The target is a polymerase nucleotidyl transferase domain-containing protein from Aspergillus, possibly just one domain of it: MNTTCLPDDILDAALESAAETLIQCLRTMPELQGAKVAIVGGMAVRHHLKNHRPTSDVDVLLFRPDRPIDYQLMRKQLVSRFSGLFKERAEPLFFKYKRTDNLKNRRKAKKSHLVQVDIIPDYLPPYLPAQAMALEDVDRGHLPFVDPLDLLAYKVHCSSMRSSLDKRNLDAEDAVGLWRTFYGQEYVPLSEEQRDAIASGVDLMAEYSRSCRLRKWRLRQWVNA

The starting design is a 63-residue minibinder: MSWREVAASYLRYFGYSREDIASIVAELADTLPDAYADTELGLAEIYAIRREVLRAIRRRRRR

Here is the predicted structure of the unmutated complex.
């Protein structure tokens, strides 16, 4: 069953349950000792930007600084060990979410909704965030969202890479929202990696959307200052 | 994992079709050093491949 039909508050609960359950399952896997984790993508945007836009996926960056993770093997082991919670369909991985408000109806209490989860490997972001949390340090009930400045840099970069104009525009709007909310009124020093990622995409981002062209131009001036 | 698989992985993640991926990977084969062909790839090499993928995307958008 697709989560895109759920009311926004139920969808938010499903995403949070998916992210928390995924991370707690990963913590139990000895092959991931030393790994770090951060929630990225639209869920992280929704966390930092109240009422910005809905999202339907959980994106979790997982990496290990000292030695690579075998992502294909890890994903198979996750599904095998936690088959009641996760299922795989070719490339997408899904979390099986059960709504707590269905508990009084036995038939509804058996229903699960599929929430897409993406485990982002260490080579897909433009750089790895310095402040990512060690997997072993993520307490139950806490979600390790990526820093909004790293998220901004990621969104500018991803906007330049997407094949789909609609997805380029969504990434661009996310980046502008983060900039306006956190950084547009003040100088904030950028690391070399943050600056490079923003510079890699900001000019292409400025070409895509008439509605955002002025805001993208201001972002470009901020990076170039 | 080969450099071709890395490049294809980026392009799939960003939504490119099979035809576009094959075309871009072929273009990269003409420009990437032969040293990547048989080498296990660390993060530095993977990031270099990503930079070349981005450059190829930019060239195609100018067409």
């Amino acid at each position: 069953m697709n989560t895109t039909c759920l009311p926004d508050d139920i969808l938010d609960a499903a995403l949070e349950s998916a992210a928390e359950t995924l991370i707690q399952c990963l913590r139990t896997m000895p092959e991931l000792q030393g790994a770090k984790v951060a929630i990225v993508g639209g869920m992280a945007v929704r966390h930092h930007l109240k009422n910005h836009r809905p999202t339907s996926d959980v994106d979790v960056l997982l990496f290990r600084p000292d030695r690579p993770i075998d992502y294909q093997l890890m994903r198979k082991q996750l599904v095998s060990r936690f088959s009641g919670l996760f299922k795989e369909r070719a490339e997408p991985l899904f979390f099986k979410y059960k709504r707590t408000d269905n508990l009084k109806n036995r038939r509804k209490a058996k229903k699960s909704h599929l929430v897409q989860v993406d485990i982002i490997p260490d080579y897909l972001p433009p750089y790895l965030p310095a402040q990512a949390m060690a997997l072993e340090d993520v307490d139950r009930g806490h979600l390790p969202f990526v820093d909004p400045l790293d998220l901004l840099a990621y969104k500018v970069h991803c906007s330049s890479m997407r094949s789909s104009l609609d997805k380029r525009n969504l990434d661009a709007e996310d980046a502008v929202g983060l900039w306006r909310t956190f950084y547009g009124q003040e100088y904030v020093p950028l690391s070399e990696e943050q600056r490079d990622a923003i510079a890699s995409g900001v000019d292409l981002m400025a070409e895509y959307s008439r509605s955002c062209r002025l805001r993208k131009w201001r972002l470009r001036q901020w990076v170039n200052a | 994992m080969s450099w071709r698989e890395v490049a294809a992985s980026y392009l799939r993640y960003f939504g490119y079709s099979r035809e576009d991926i094959a075309s871009i990977v072929a273009e990269l084969a003409d420009t990437l050093p032969d040293a990547y062909a048989d080498t296990e790839l660390g993060l530095a090499e993977i990031y270099a491949i990503r930079r070349e993928v981005l450059r190829a995307i930019r060239r195609r958008r100018r067409r």

The site centers on two stretches of the target: a largely hydrophobic loop from Asp122 to Leu128, and a helix end running from His157 to Ser163. The binder meets them with its first and third helices and the loop after helix 1. All structures and effects on binding here are computed predictions, not measurements.

Imagine a version of this binder that differs only by R50H, replacing a helix 3 arginine that hydrogen-bonds to the backbone of target Pro125 and Pro126. How would its affinity compare? It is predicted to be higher, making this the best design so far. The histidine only grazes target Tyr123 and Pro125, so the contacts don't explain the gain.

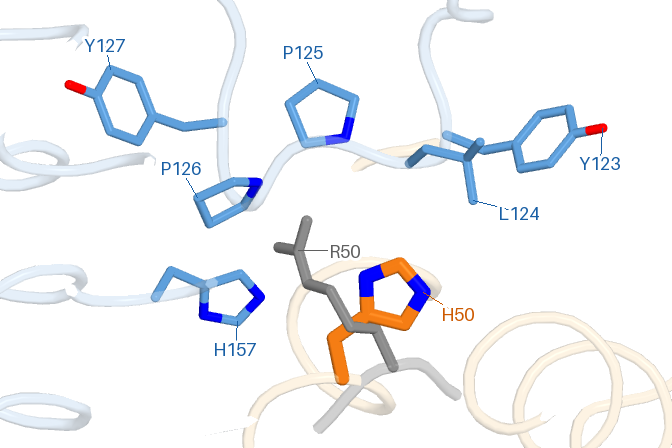
R50H, with the old side chain in gray, the new one in orange, and target residues including Tyr123, Pro125 and Pro126 in blue. These views use one predicted model apiece and draw its polar contacts as dashes; the description keeps to bonds found in a majority of the models.

Binder Tyr13 rests on target Leu124, and binder Phe14 on target Cys158, Met161 and Arg162. Does the Y13K/F14M variant hold on more tightly? Seemingly not; its predicted grip loosens sharply. The lysine gains a salt bridge to target Asp118, but the methionine loses Cys158 and one hydrogen bond to Ser163. Lost aromatic packing may be the cost, though either mutation could be responsible.

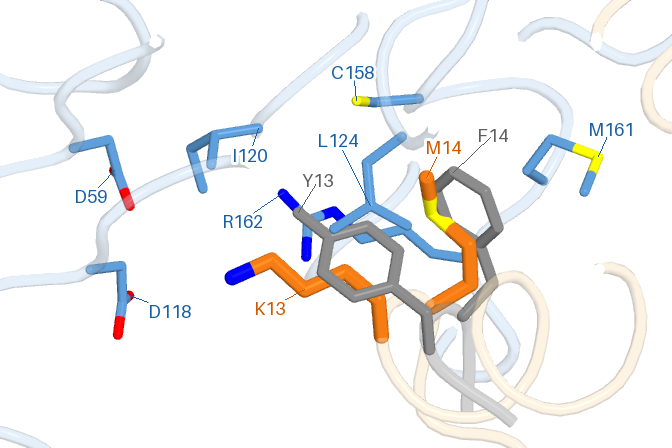
Y13K and F14M, with target Asp118, Leu124, Cys158 and Met161.

Binder Arg61 hydrogen-bonds to the backbone of target Ser160 and Arg162, while binder Arg63 has no lasting contact. Is R61Q/R63V a gain-of-affinity pair? No, it reduces predicted affinity. Glutamine replaces a like-charge encounter with target Arg168 with a hydrogen bond, but gives up both backbone bonds, which may matter more.

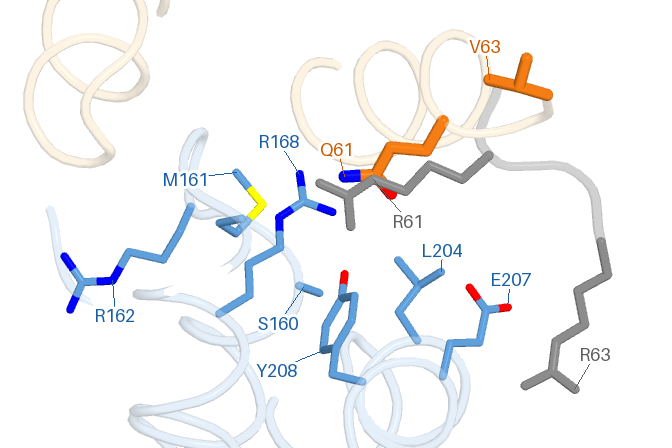
R61Q and R63V, with target Ser160, Arg162 and Arg168.

Suppose I46K replaces an isoleucine lying against target Tyr123. How would affinity compare? The prediction is higher, and the mutation stays. Lysine keeps that contact, presumably through its hydrocarbon stem. Binder Ser9 and Tyr47 gain contacts with the same tyrosine, and binder His50 with target Leu124, suggesting a better seat on the loop.

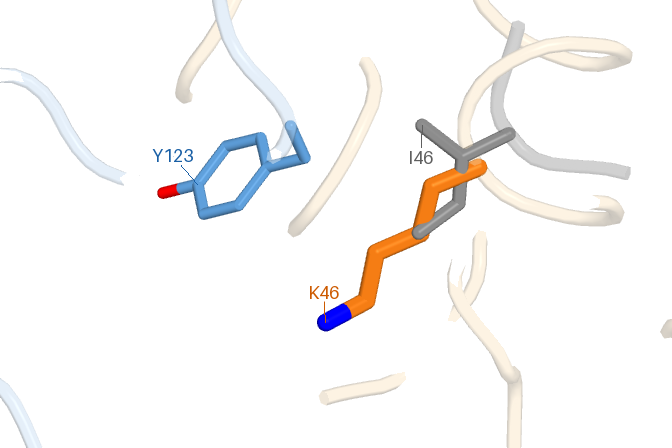
I46K beside target Tyr123.

Tyr16, in the binder's loop, hydrogen-bonds to the backbone of target Met161 and lies across Met161, Arg162 and Ser163. Does Y16D tighten the hold? Seemingly not; modelled binding is far weaker. The variant cannot be placed reliably on the target, perhaps because a short, charged side chain cannot cover the surface a ring does.

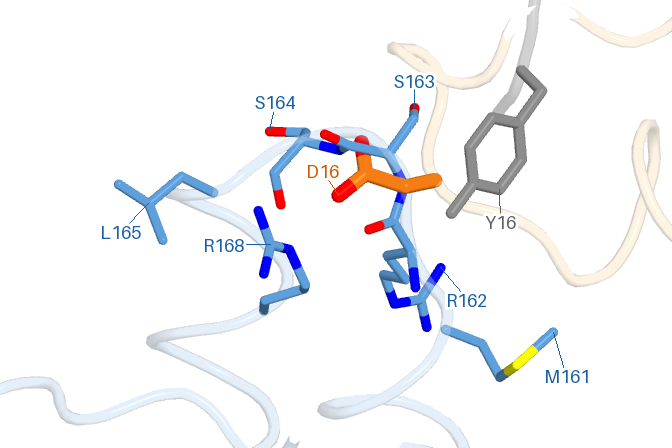
Y16D laid onto the earlier design's pose, with target Met161, Arg162 and Ser163.

Binder His50 now touches target Tyr123 and Leu124, hydrogen-bonding to the former's backbone, while binder Ile57 meets target Met161. Do H50Y and I57L together raise affinity? No, predicted affinity falls steeply. Leucine keeps the Met161 contact, but the tyrosine turns to target His157 and Met161, which binder Tyr10 abandons for target Tyr123. The two binder rings may compete for space, although I57L could contribute.

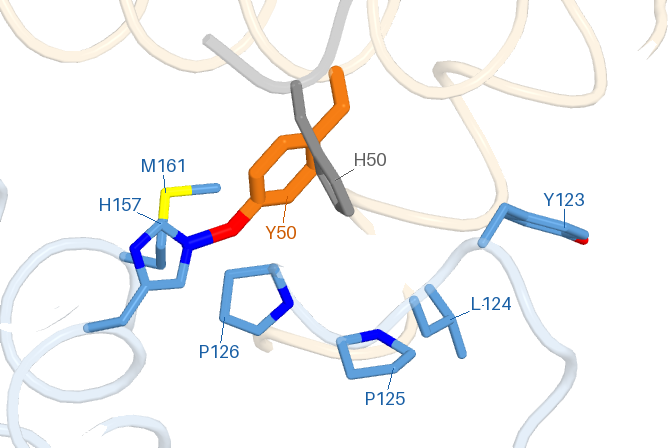
H50Y, with target Tyr123, Leu124, His157 and Met161.

Binder Tyr10 hydrogen-bonds to target His157 and touches Met161; binder Tyr13 covers target Ile120 and Leu124. How would a Y10I/Y13H variant compare? Its computed affinity is higher, and both mutations carry forward. The isoleucine settles on target Tyr123 and Leu124, the histidine keeps Leu124, and binder Arg12 gains a salt bridge to target Glu91. Smaller side chains may let helix 1 fit better, but neither earns the credit alone.

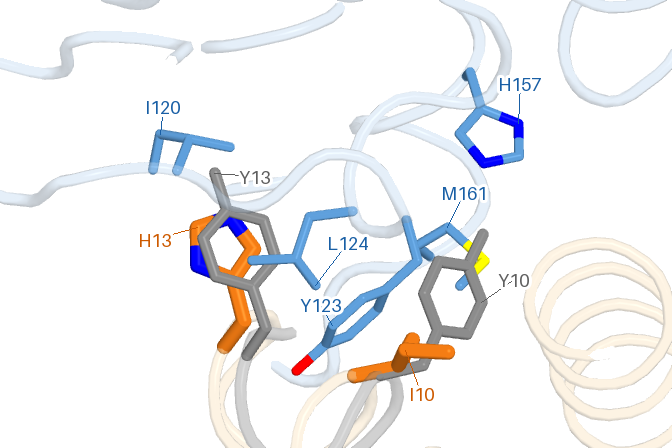
Y10I and Y13H, with target Ile120, Tyr123, Leu124 and His157.

Binder Ser9 touches and hydrogen-bonds to target Tyr123. Does the S9A variant grip harder? Seemingly not; its predicted grip stays similar, and serine remains. Alanine keeps the packing without the hydrogen bond, so that bond appears to add little.

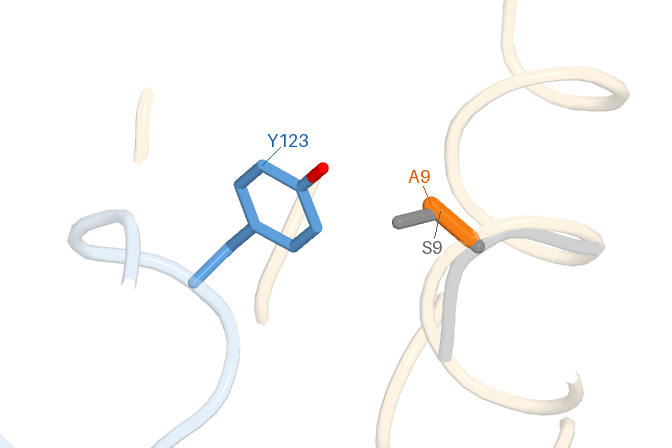
S9A beside target Tyr123.

Binder Tyr16 spans target Met161 to Ser163, while binder Tyr47 lies along the target's hydrophobic loop, bonding to the backbone of Asp122 and Pro125. Is Y16Q/Y47N a gain in affinity? No, a large loss is predicted. The glutamine only brushes the target, and the asparagine makes no stable contact. Small amides probably cannot replace the two broad rings.

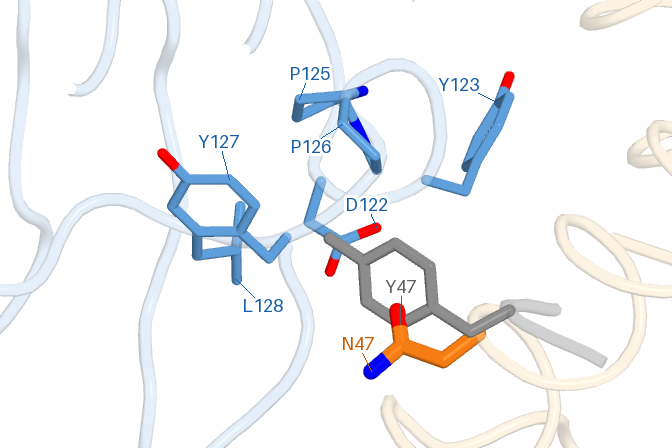
Y47N, with target Asp122, Tyr123, Pro125 and Tyr127.

Picture R12K alone, changing the arginine that pairs with target Glu91. Where would affinity land? It is predicted to be comparable, so the variant is set aside. Lysine forms the same salt bridge, suggesting that either positive side chain serves.

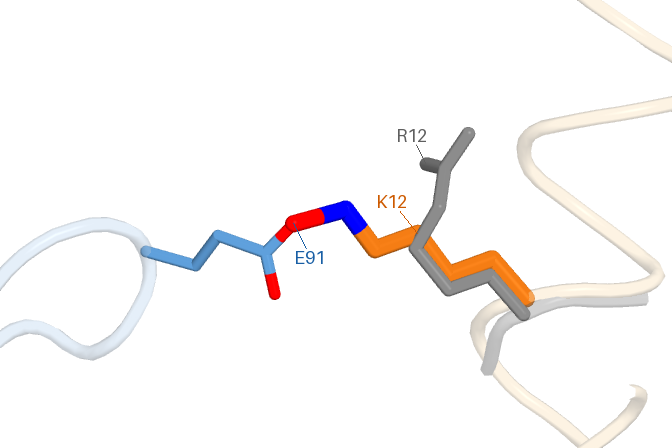
R12K beside target Glu91.

Binder Arg12 pairs with target Glu91, binder Leu54 touches target Met161, and binder Arg58 reaches target Ser200 and Leu204. Does R12K/L54K/R58D hold on more tightly? Seemingly yes, by prediction, and this becomes the best design so far. Binder Lys12 keeps its salt bridge and Asp58 lets go of the target. Binder Lys54 lies against target His157, Met161 and Ser200, hydrogen-bonding to Ser160 and the Ser200 backbone. Its greasy stem and polar tip plausibly suit this mixed surface, though its effect is not separated from the other mutations.

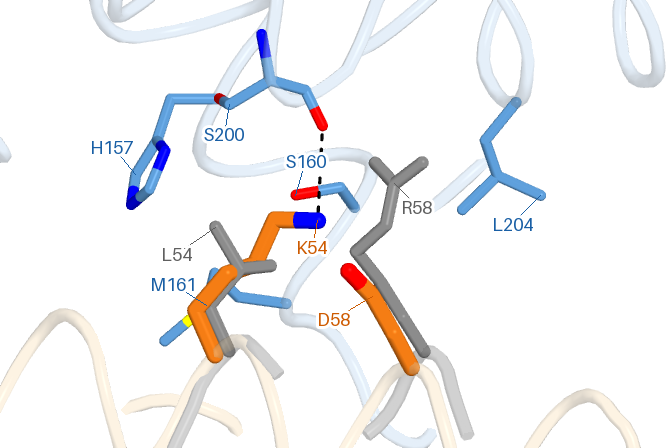
L54K and R58D, with target His157, Ser160, Met161, Ser200 and Leu204.

Binder Arg62 has no regular partner on the target. Is R62A a gain-of-affinity mutation? No, computed affinity is essentially unchanged, and arginine stays. Alanine likewise sits outside the interface.

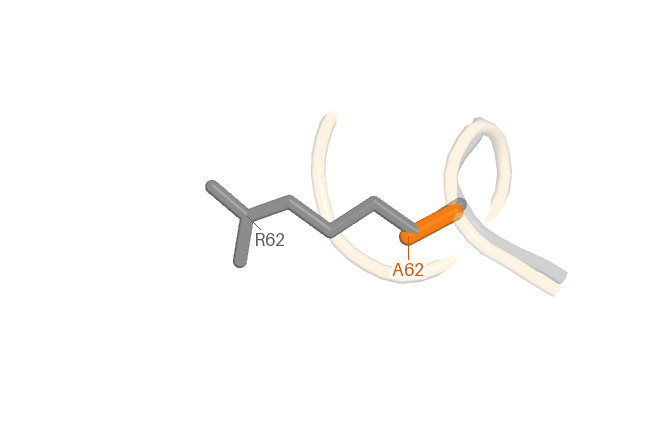
R62A, with no target residue near enough to draw.

Now imagine S9A on the updated binder, where the serine still hydrogen-bonds to target Tyr123. How would affinity compare? It is again predicted to be about level, and the mutation is dropped. Alanine still touches the ring, which seems to be enough.

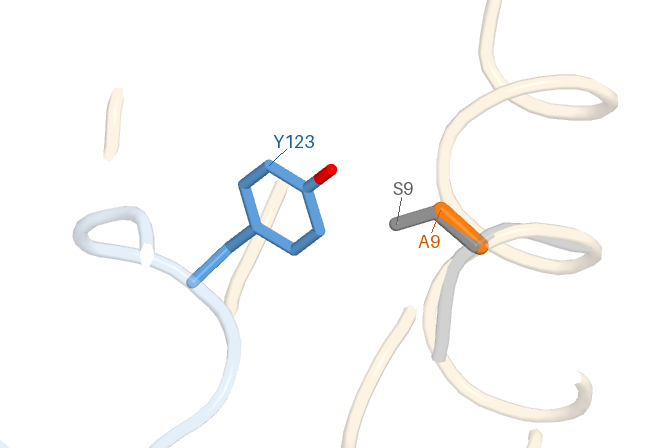
S9A and target Tyr123.

Binder Tyr16 still sits by target Met161, and binder Tyr47 on the hydrophobic loop. Does Y16W/Y47Q strengthen the grip? Seemingly not; the modelled grip is similar, and neither is kept. Tryptophan preserves the bond to Met161's backbone. Glutamine loses most of the tyrosine's contacts, but new ones may compensate, including a salt bridge from binder Lys46 to target Asp122.

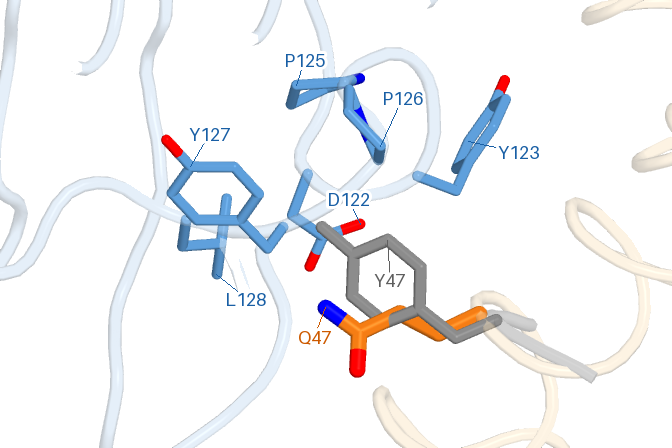
Y47Q, with target Asp122, Tyr127 and Leu128.

Does Y16W alone, replacing the ring that spans target Met161 to Ser163, improve affinity? No, the prediction hardly moves, and tyrosine stays. Tryptophan bonds to the same backbone and rests on target Arg162 and Ser163. Set beside the aspartate and glutamine variants, this suggests a need for a large aromatic that can donate a hydrogen bond.

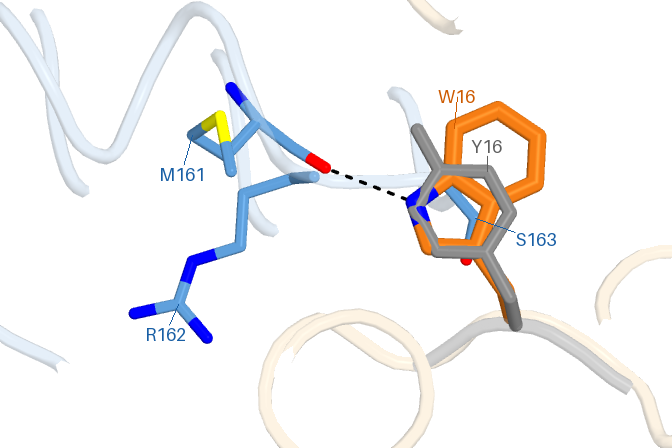
Y16W, with target Met161, Arg162 and Ser163.

Consider E19R/E27D/Y47Q, which changes two helix 2 residues outside the interface and the tyrosine on the target's loop. How would it compare? Expected affinity is roughly unchanged, and none is adopted. The helix 2 positions stay unengaged, the glutamine skims the loop, and binder Lys46 again pairs with target Asp122. This tolerance hints that Y16Q drove the earlier Y16Q/Y47N loss, although asparagine may behave differently from glutamine.

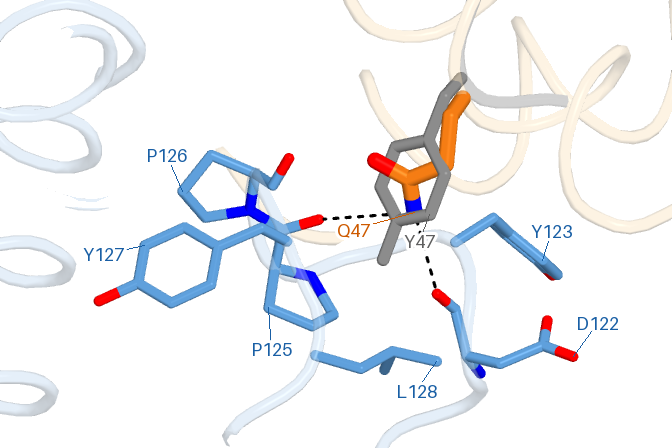
Y47Q, with target Asp122, Tyr123 and Tyr127.

Binder Ile49 makes no persistent contact with the target. Does I49V hold on more tightly? Seemingly not; predicted binding stays similar, and isoleucine is retained. Valine doesn't engage the target either, which is probably why little changes.

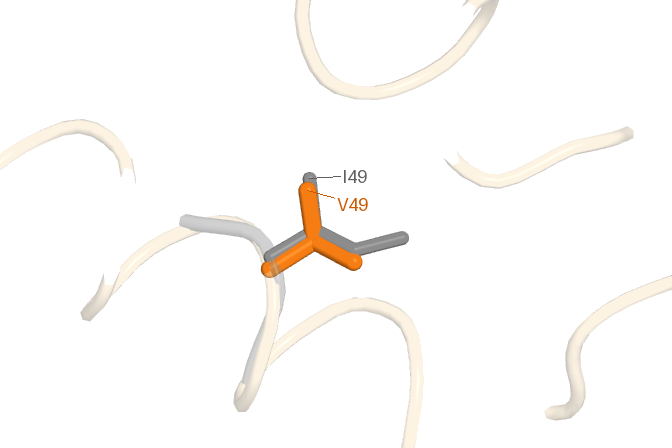
I49V, with no target residue close enough to show.

Binder Met1 leans on target Tyr123. Is M1L a gain-of-affinity mutation? No, modelled affinity is about the same, so methionine remains. Leucine makes an apparently equivalent hydrophobic contact, and binder Tyr47 loses its bond to target Pro125 at no evident cost.

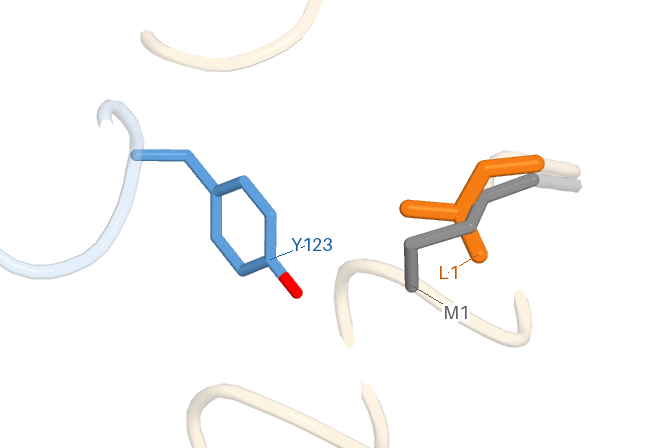
M1L beside target Tyr123.

The best design overall carries Y10I, R12K, Y13H, I46K, R50H, L54K and R58D. It has a confidently modelled interface and is predicted to bind far better than the start: MSWREVAASILKHFGYSREDIASIVAELADTLPDAYADTELGLAEKYAIHREVKRAIDRRRRR

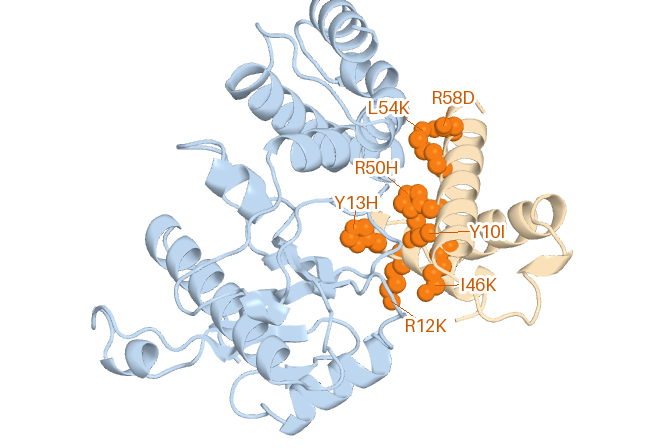
The final complex, with the target in pale blue, the binder in pale orange, and side chains that differ from the start as orange spheres.

So what does this target want? Around its Met161, Arg162 and Ser163, the predictions favor aromatic cover: tyrosine or tryptophan at binder position 16, and probably Phe14. Nearby, they favor binder Lys54, introduced alongside Asp58, and Arg61, two long side chains that reach the target's backbone.

Against target Tyr123 and Leu124, they favor binder Ile10 with His13, lysine at 46, and histidine over arginine at 50. Either lysine or arginine at 12 can meet target Glu91. Binder positions 1, 9, 19, 27, 49 and 62 tolerate the mutations tried, and 47 accepts glutamine.

The predictions argue against smaller polar or acidic residues at binder position 16. They also disfavor Y13K/F14M, H50Y/I57L and R61Q/R63V, each tested only as a pair. All three pairs create a new salt bridge or hydrogen bond, which seems a poor trade when existing packing or backbone bonds are lost.